# Shaping an antibody against a CsbD-like protein

An arginine on one of the target's helices lies among acidic neighbours. What should an antibody offer such a surface? The target is a CsbD-like domain-containing protein from Chloroflexota, and the binder is an antibody Fv.

Target: MNKDIFEGKWKQMRGEAKSWWGKLTDDDLDRAAGKFDVLAGLLQEKYGYTRERAADEIDKHVTEYETKLKT

Starting design: VH: EVQLQQSGAELVRAGSSVKMSCKASGYTITDYEMNWVKQRPGQGLEWIGYIYPGRGIIKYNEKFKGKTTLTVDKSSSTAYMQLRSLTSEDSAVYFCARETDPEYSRGMGYWGQGTTLTVSS VL: DISMTQGTSSLSARLGDRVTISCRASQDINDYLNWYQQKPDGTVSLLIYYTDKLGSGVPSRFSGSGSGTDYSLTISTLEQEDIATYFCQQRLSYPWTFGGGTKLEIK

Co-folded model of the target and the binder:
């Protein structure tokens, strides 16, 4: 996943991210501010993911979101 | 030592505006979220919103969005809350409260002493 | 909005009693539940965050528990300085909402 592309799309995805990761709070998402590494760290803390799995979860949801928009 | 020193009690007429202050010391005001909380007798505590100056974030409880404006003056390390179009419903004690952690959302760990606002007709 | 209900607005207890204060959320808040203490002089402090994490400097006689919609604050052995009003707050979703408060008094 290109981290610059992720950050650029954050405003569009922020509402969806709340539903993807119900263990993250509104405040957590706003503090992350579209920074991939910060979001991955939150997922590690709240979900107990490894860094690798957290990155994979982000990539999965972003890819699915982008596919959904093309329809 | 983190301290939040709030401005003194206010008595104002309905329909006017008021701006109260919260002076922060012992930390850099831009590094943490500063919350504002309203307390009316019998209605408990209400979260008004926060400002996180270093990240450019301001969030309002929708109930207060048309009523309030949150600002920070970095040079004086002072947070401000302006309330406009005052009614008797705005009579309350108002607290500023800093979050404990700059990175993870945990809670309001440092509270000012409160500013009492009385709105007269 | 997620509403928070503290079913008891006032509670009387004796020094040394075990005291439990309850808080219920209108929906699952995923353990994002805080407790605040307001002393009679108006001073407010954070007691507990994330259901059971003690705030800085908070005595170990305070503890929190719960899950889902039902949460509790327990004072194992009530001391004079614990006379206060206790508020729960959910932190999952904006707006952050508080319970109505439970005023703890000496019998």
């Amino acid at each position: 996943m290109n981290k610059d592309i992720f950050e650029g799309k954050w405003k569009q995805m922020r509402g969806e991210a709340k539903s993807w990761w119900g263990k993250l709070t509104d405040d957590d998402l706003d503090r992350a501010a579209g920074k991939f590494d910060v979001l991955a760290g939150l997922l590690q803390e709240k979900y107990g993911y490894t860094r690798e799995r957290a990155a994979d979860e982000i990539d999965k949801h972003v890819t699915e979101y982008e596919t959904k928009l093309k329809t | 030592e983190v301290q939040l020193q709030q401005s003194g009690a206010e008595l104002v007429r309905a329909g006017s505006s008021v701006k109260m202050s919260c002076k922060a010391s012992g930390y850099t005001i831009t590094d943490y979220e500063m919350n504002w909380v309203k307390q009316r007798p019998g209605q408990g505590l209400e979260w008004i919103g926060y400002i996180y100056p270093g990240r450019g974030i301001i969030k309002y409880n929708e109930k207060f969005k048309g009523k309030t404006t949150l600002t920070v003056d970095k040079s004086s390390s002072t947070a401000y809350m302006q309330l406009r179009s005052l009614t008797s419903e705005d009579s309350a004690v108002y607290f500023c409260a800093r979050e404990t952690d700059p990175e993870y959302s945990r809670g309001m760990g440092y509270w000012g002493q409160g500013t009492t606002l009385t709105v007269s007709s | 909005d997620i509403s928070m209900t503290q079913g008891t607005s006032s509670l009387s207890a004796r020094l040394g009693d075990r005291v439990t204060i309850s808080c219920r959320a209108s929906q699952d808040i995923n353990d994002y539940l805080n407790w605040y203490q307001q002393k009679p002089d108006g001073t407010v402090s954070l007691l507990i965050y994330y259901t059971d994490k003690l705030g800085s400097g908070v005595p170990s006689r305070f503890s929190g528990s719960g899950s889902g919609t039902d949460y509790s604050l327990t004072i194992s052995t009530l001391e004079q300085e614990d006379i206060a009003t206790y508020f729960c707050q959910q932190r999952l979703s904006y707006p952050w909402t508080f319970g109505g408060g439970t005023k703890l008094e000496i019998k």

Every structure and binding change here is computed, with nothing measured at the bench. H: and L: mark the binder's heavy and light chains, each numbered sequentially, and unprefixed residues are the target's. The reference is the best design so far.

## Round 1

Problem: Would H:arginine 55 to glutamate with L:leucine 92 to asparagine give a better binder?

Solution: No, a far worse one is predicted. In the reference, H:Arg55 (CDR-H2) hydrogen-bonds to the Arg31 backbone and L:Leu92 (CDR-L3) rests against Thr25. The variant has no reliable placement, so the cause is uncertain.

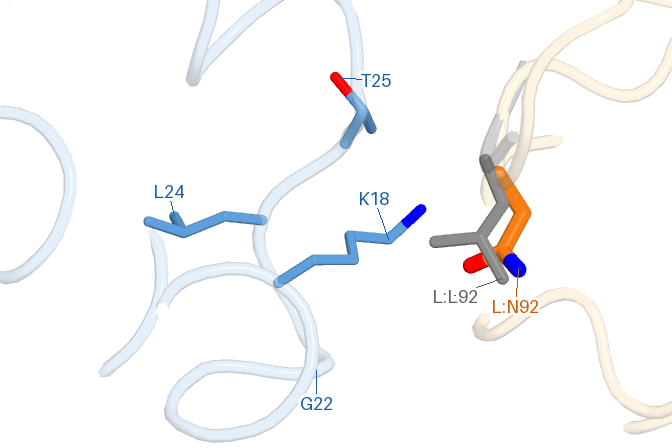
L:leucine 92 to asparagine, overlaid on the reference pose near Leu24 and Thr25, with the old side chain gray, the new orange and target residues blue. In every panel, a dashed line is a polar contact in that particular model; a bond that most other predictions lack is treated as absent in the text.

## Round 2

Problem: Would H:serine 105 to arginine with L:tyrosine 94 to phenylalanine bind less well than the reference?

Solution: Yes, less well, by prediction. H:Ser105 (CDR-H3) hydrogen-bonds to Asp27, and L:Tyr94 (CDR-L3) to Asp30. Losing these hydroxyls may matter, but the new pose is too uncertain to tell.

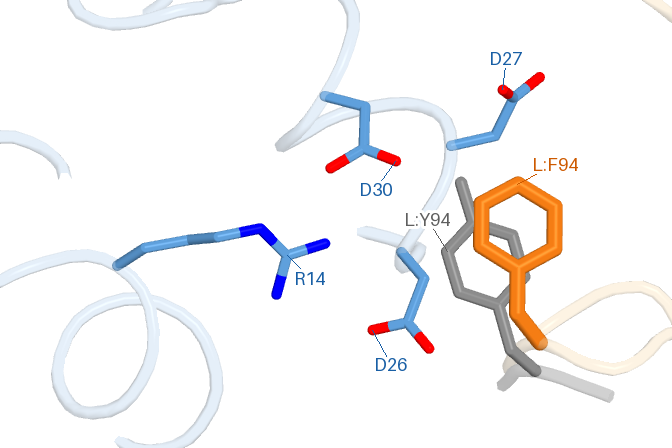
L:tyrosine 94 to phenylalanine near Asp26, Asp27 and Asp30.

## Round 3

Problem: What would you expect from H:arginine 106 to lysine with L:leucine 92 to isoleucine?

Solution: Probably no change in predicted binding. The heavy-chain mutation gives up only a glancing touch on Glu45. L:Ile92 trades Thr25 packing for a backbone hydrogen bond to Lys18 and keeps the main-chain bond with Asp26. The reference stays.

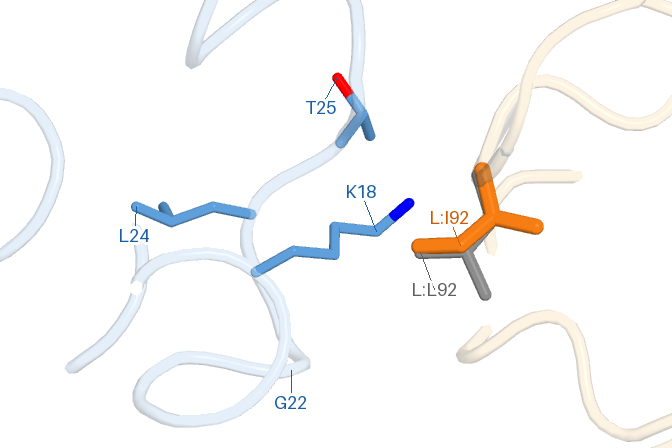
L:leucine 92 to isoleucine near Lys18 and Thr25.

## Round 4

Problem: Would H:isoleucine 57 to leucine, L:serine 93 to proline and L:tyrosine 94 to phenylalanine improve the binder?

Solution: No, the prediction is far worse, with no trustworthy pose. H:Ile57 only grazes the target, but L:Ser93 hydrogen-bonds to Lys18. Proline cannot supply that bond and may distort CDR-L3, while the hydroxyl facing Asp30 again disappears.

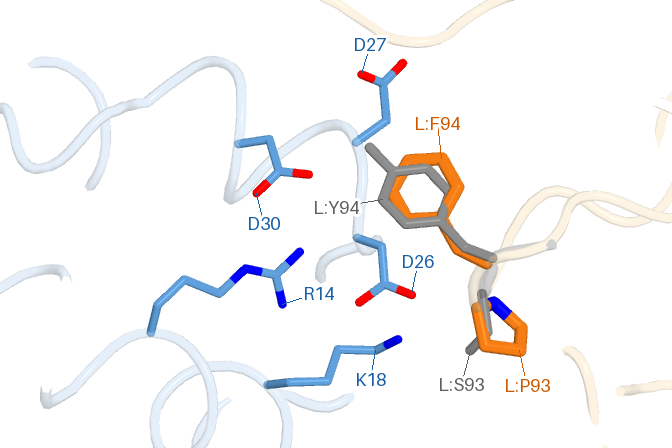
L:serine 93 to proline and L:tyrosine 94 to phenylalanine, overlaid on the reference pose near Lys18 and Asp30.

## Round 5

Problem: Would H:glutamate 99 to glycine, L:asparagine 30 to histidine and L:leucine 92 to lysine weaken binding?

Solution: No, it is predicted to strengthen. Glycine gives up a salt bridge with Arg31 but removes an acid beside Asp27. L:His30 (CDR-L1) packs against Gly22 in place of a hydrogen bond. L:Lys92 bonds to the backbone of Gly22 and Leu24, where loop carbonyls plausibly welcome its amine. All three enter the reference, sharing the credit.

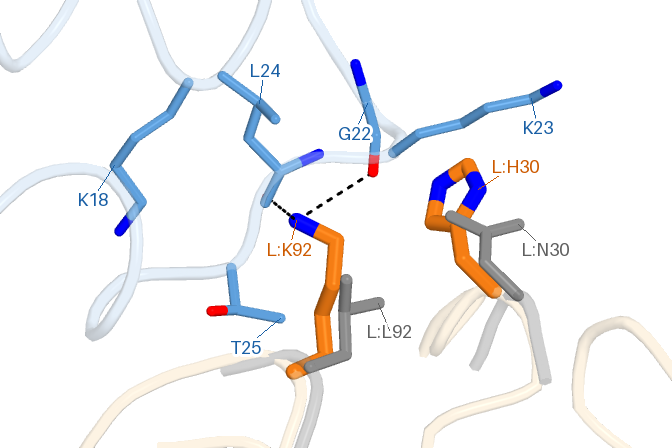
L:leucine 92 to lysine and L:asparagine 30 to histidine near Gly22, Lys23 and Leu24.

## Round 6

Problem: How should H:lysine 59 to asparagine with L:tyrosine 32 to arginine affect binding?

Solution: They probably weaken it, as modelled. H:Lys59 forms a salt bridge with Asp30, and L:Tyr32 hydrogen-bonds to Lys46 and the Lys23 backbone. Asparagine forfeits the charge pair and arginine might repel those lysines, though no dependable pose confirms this.

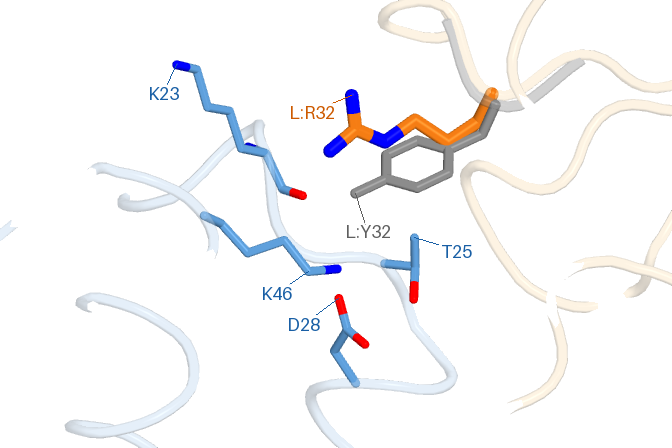
L:tyrosine 32 to arginine, overlaid on the reference pose near Lys23 and Lys46.

## Round 7

Problem: Would L:arginine 91 to asparagine alone make a better binder?

Solution: Yes, a better one is predicted, and it becomes the reference. L:Arg91 has by now lost its original salt bridge with Asp27, and both side chains merely brush the target. Elsewhere, H:Ile57 settles against Asp30 and H:Tyr104 against Glu45, while Asp27 loses hydrogen bonds. Removing a bulky, unpartnered charge may help the loops settle.

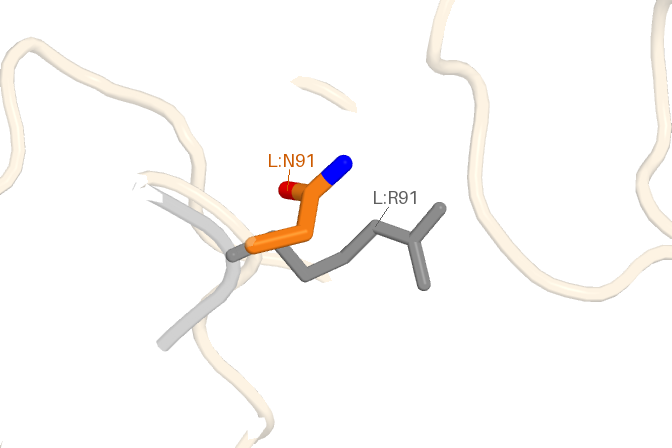
L:arginine 91 to asparagine, with no target residue close enough to draw.

## Round 8

Problem: Would H:arginine 55 to tyrosine with L:tyrosine 32 to asparagine bind less well?

Solution: No, the pair is predicted to bind better and is carried forward. H:Tyr55 still packs against Arg31, presumably now without charge repulsion. The smaller L:Asn32 keeps the Lys23 backbone bond and Thr25 packing but releases Lys46, which now meets L:Tyr50.

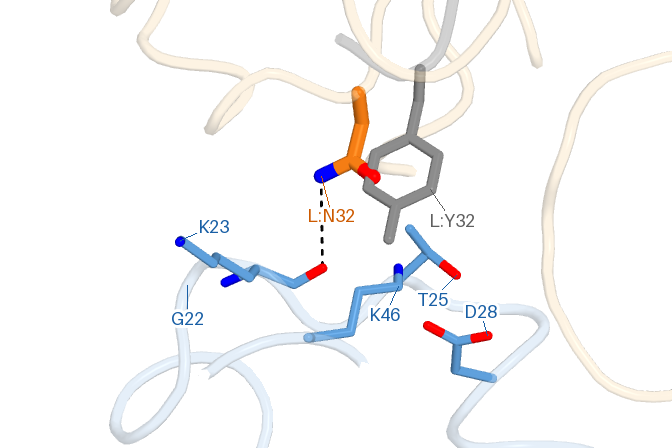
L:tyrosine 32 to asparagine near Lys23, Thr25 and Lys46.

## Round 9

Problem: What might H:tyrosine 104 to isoleucine with H:serine 105 to aspartate do?

Solution: Weaker binding is expected. Isoleucine keeps Glu45 but no longer reaches Leu42. Aspartate hydrogen-bonds to Thr25, yet places a negative charge beside Asp27, where serine offered a hydrogen bond. Either could be costly.

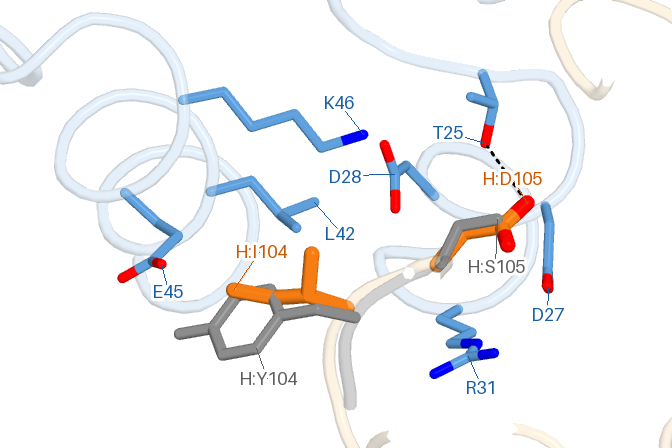
H:serine 105 to aspartate and H:tyrosine 104 to isoleucine near Asp27, Leu42 and Glu45.

## Round 10

Problem: Would H:glutamate 33 to tyrosine, H:proline 102 to lysine and L:tyrosine 94 to isoleucine give a better binder?

Solution: No, a much worse one in the model. H:Tyr33 (CDR-H1) contacts Asp27 but surrenders the Arg31 salt bridge, although H:Glu103 forms another. H:Lys102 finds no lasting partner. L:Ile94 holds Asp26 while losing Asp27 and Asp30.

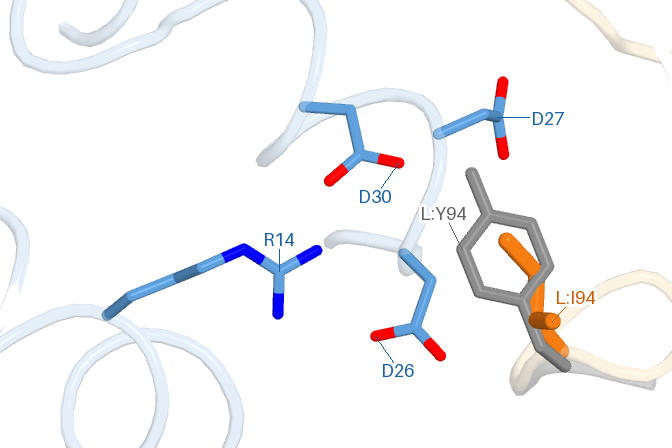
L:tyrosine 94 to isoleucine near Asp26, Asp27 and Asp30.

## Round 11

Problem: Would H:threonine 100 to glutamate with L:tyrosine 50 to aspartate bind less well?

Solution: No, better binding is predicted, and both join the reference. L:Asp50 (CDR-L2) turns packing against Lys46 into a salt bridge, the likelier explanation. Neither residue at H:100 holds the target steadily, though an indirect contribution remains possible.

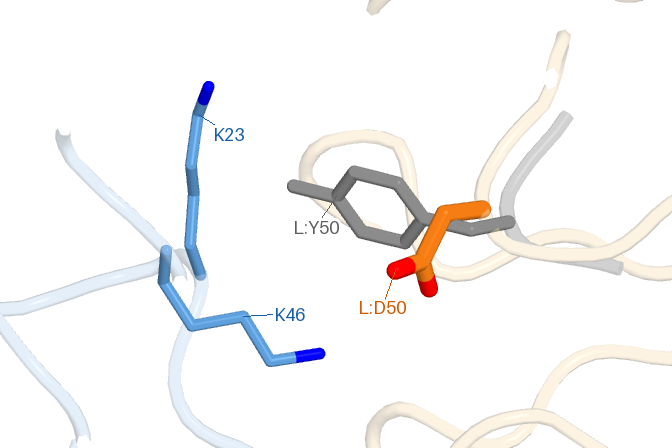
L:tyrosine 50 to aspartate near Lys23 and Lys46.

## Round 12

Problem: What would you expect of H:tyrosine 52 to leucine, H:tyrosine 55 to glutamate and L:tyrosine 94 to alanine?

Solution: Probably a large loss of predicted affinity. H:Leu52 still packs against Arg31, but H:Glu55 hardly reaches it despite the opposite charge. L:Ala94 retains only its backbone bond to Asp26. Removing these rings seems to strip away too much surface.

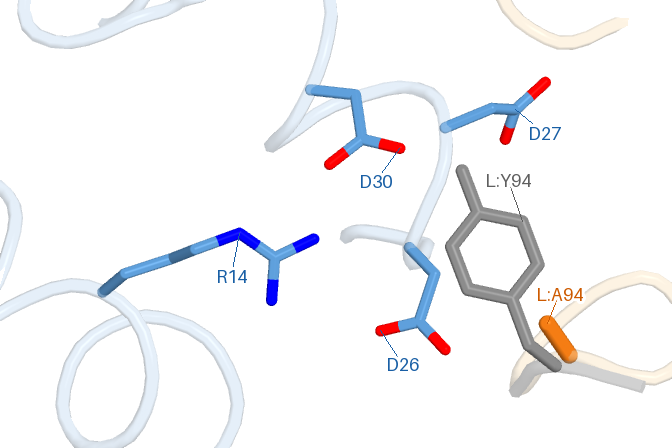
L:tyrosine 94 to alanine near Asp26, Asp27 and Asp30.

## Round 13

Problem: Would H:glutamate 33 to glutamine, H:tyrosine 104 to leucine and L:tyrosine 94 to histidine improve the binder?

Solution: No, it is predicted to be far worse. Glutamine hydrogen-bonds to Asp27 but cannot keep the Arg31 salt bridge. Leucine loses Leu42, and histidine, though aromatic and polar, misses Asp27 and Asp30. The Lys46 salt bridge also goes.

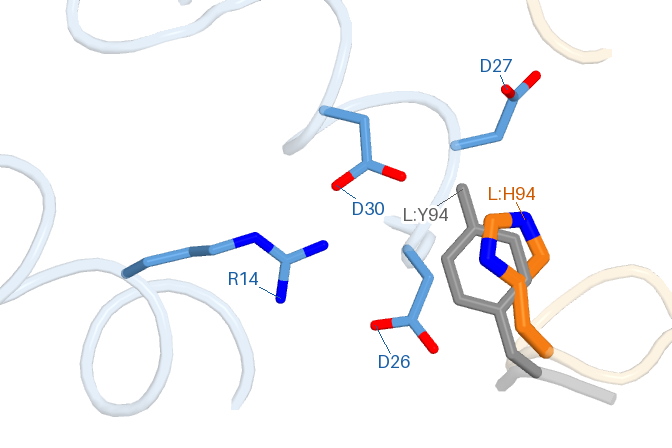
L:tyrosine 94 to histidine near Asp26, Asp27 and Asp30.

## Round 14

Problem: Would H:tyrosine 55 to isoleucine with H:arginine 106 to tyrosine bind less well?

Solution: Yes, according to the prediction. Isoleucine still packs against Arg31, though neighbouring H:Ile57 lets go of it. H:Arg106 forms a salt bridge with Glu45 in this reference, and tyrosine's hydrogen bond and packing may be a poorer substitute.

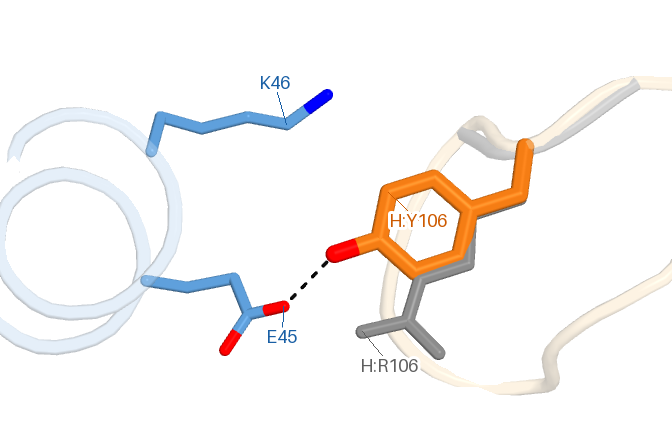
H:arginine 106 to tyrosine near Glu45 and Lys46.

## Round 15

Problem: How should H:tyrosine 55 to phenylalanine, H:tyrosine 104 to glutamate and L:tyrosine 94 to arginine affect binding?

Solution: They are predicted to weaken it sharply. H:Phe55 slips off Arg31, and H:Glu104 leaves Leu42 and Glu45, perhaps repelled by the latter. L:Arg94 gains salt bridges with Asp27 and Asp30 but approaches the like-charged Arg14. The new charge pairs apparently cannot offset the losses.

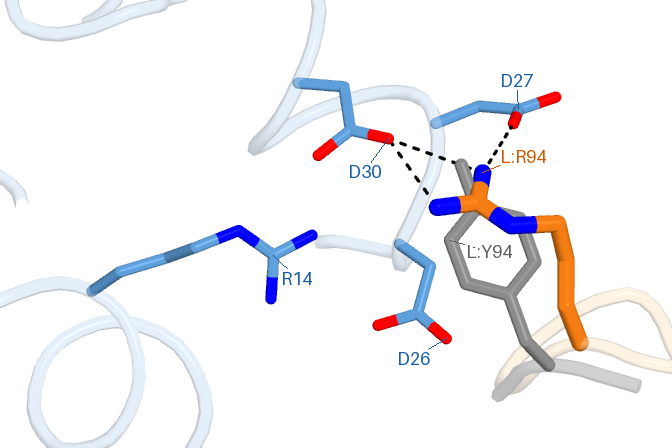
L:tyrosine 94 to arginine near Arg14, Asp27 and Asp30.

## Round 16

Problem: Would H:tyrosine 55 to leucine, L:asparagine 32 to glutamate and L:serine 93 to tyrosine give a better binder?

Solution: No, the prediction is much worse. The replaced residues engage Arg31, the Lys23 backbone and Lys18, respectively. Glutamate cannot donate a hydrogen bond as asparagine does, and tyrosine may crowd Lys18, but without a settled pose these remain guesses.

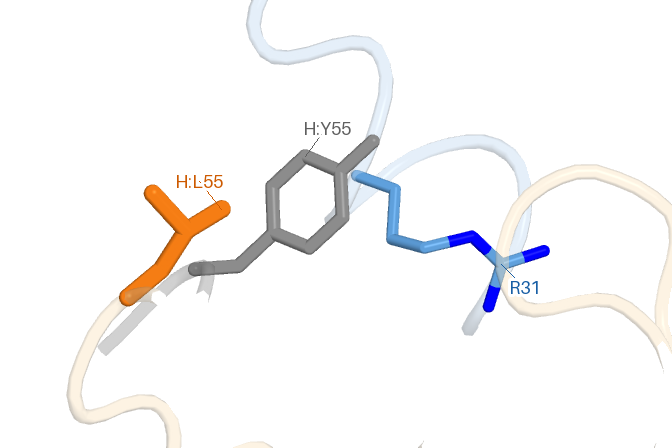
H:tyrosine 55 to leucine, overlaid on the reference pose near Arg31.

## Round 17

Problem: Would H:tyrosine 52 to arginine with L:serine 93 to valine bind less well?

Solution: Yes, weaker binding is predicted. H:Arg52 pairs with Asp27 but brings positive charge against Arg31, and the salt bridges of H:Glu33 and H:Lys59 vanish. Valine also loses the Lys18 hydrogen bond.

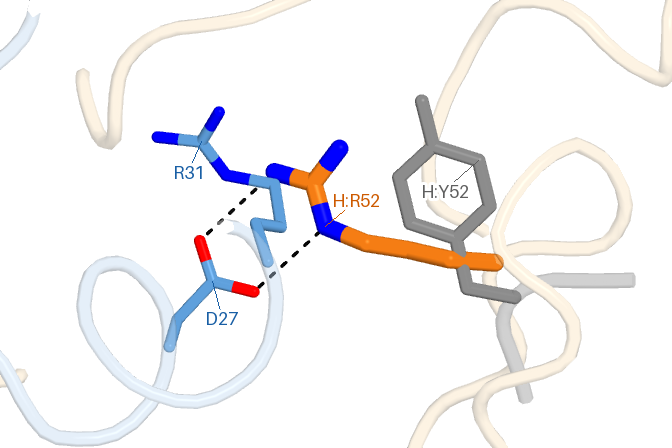
H:tyrosine 52 to arginine near Asp27 and Arg31.

## What the target wants

The round 11 design is the best, predicted to bind far better than the start, with a confidently modelled interface. It carries H:Tyr55, H:Gly99, H:Glu100, L:His30, L:Asn32, L:Asp50, L:Asn91 and L:Lys92.

Final design: VH: EVQLQQSGAELVRAGSSVKMSCKASGYTITDYEMNWVKQRPGQGLEWIGYIYPGYGIIKYNEKFKGKTTLTVDKSSSTAYMQLRSLTSEDSAVYFCARGEDPEYSRGMGYWGQGTTLTVSS VL: DISMTQGTSSLSARLGDRVTISCRASQDIHDNLNWYQQKPDGTVSLLIYDTDKLGSGVPSRFSGSGSGTDYSLTISTLEQEDIATYFCQQNKSYPWTFGGGTKLEIK

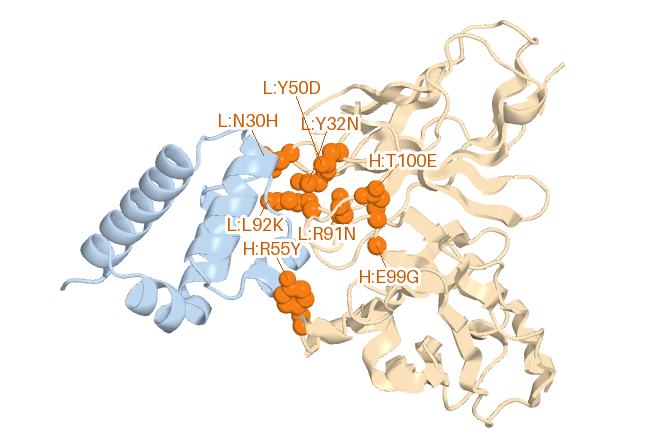
The final complex, target pale blue and binder pale orange, with mutated side chains as orange spheres.

Only the L:91 mutation is tested alone, so individual preferences are inferences. Around Arg31, the predictions favor tyrosines at H:52 and H:55, with H:Glu33 supplying the opposite charge. Along Asp26, Asp27 and Asp30, they favor L:Tyr94, a small hydroxyl at H:105 and the positive H:Lys59. Every variant replacing L:Tyr94 fares worse.

The loop from Gly22 to Thr25 suits hydrogen-bond donors, L:Lys92 and L:Asn32, with L:His30 packed alongside and L:Ser93 meeting Lys18 nearby. Leu42 and Glu45 suit the long ring of H:Tyr104, while H:Arg106 and L:Asp50 pair with Glu45 and Lys46.

The predictions argue against an unpartnered arginine at L:91, positive charge beside Arg31, an added acid beside Asp27, and trading well-packed tyrosines for smaller side chains that gain no new partner.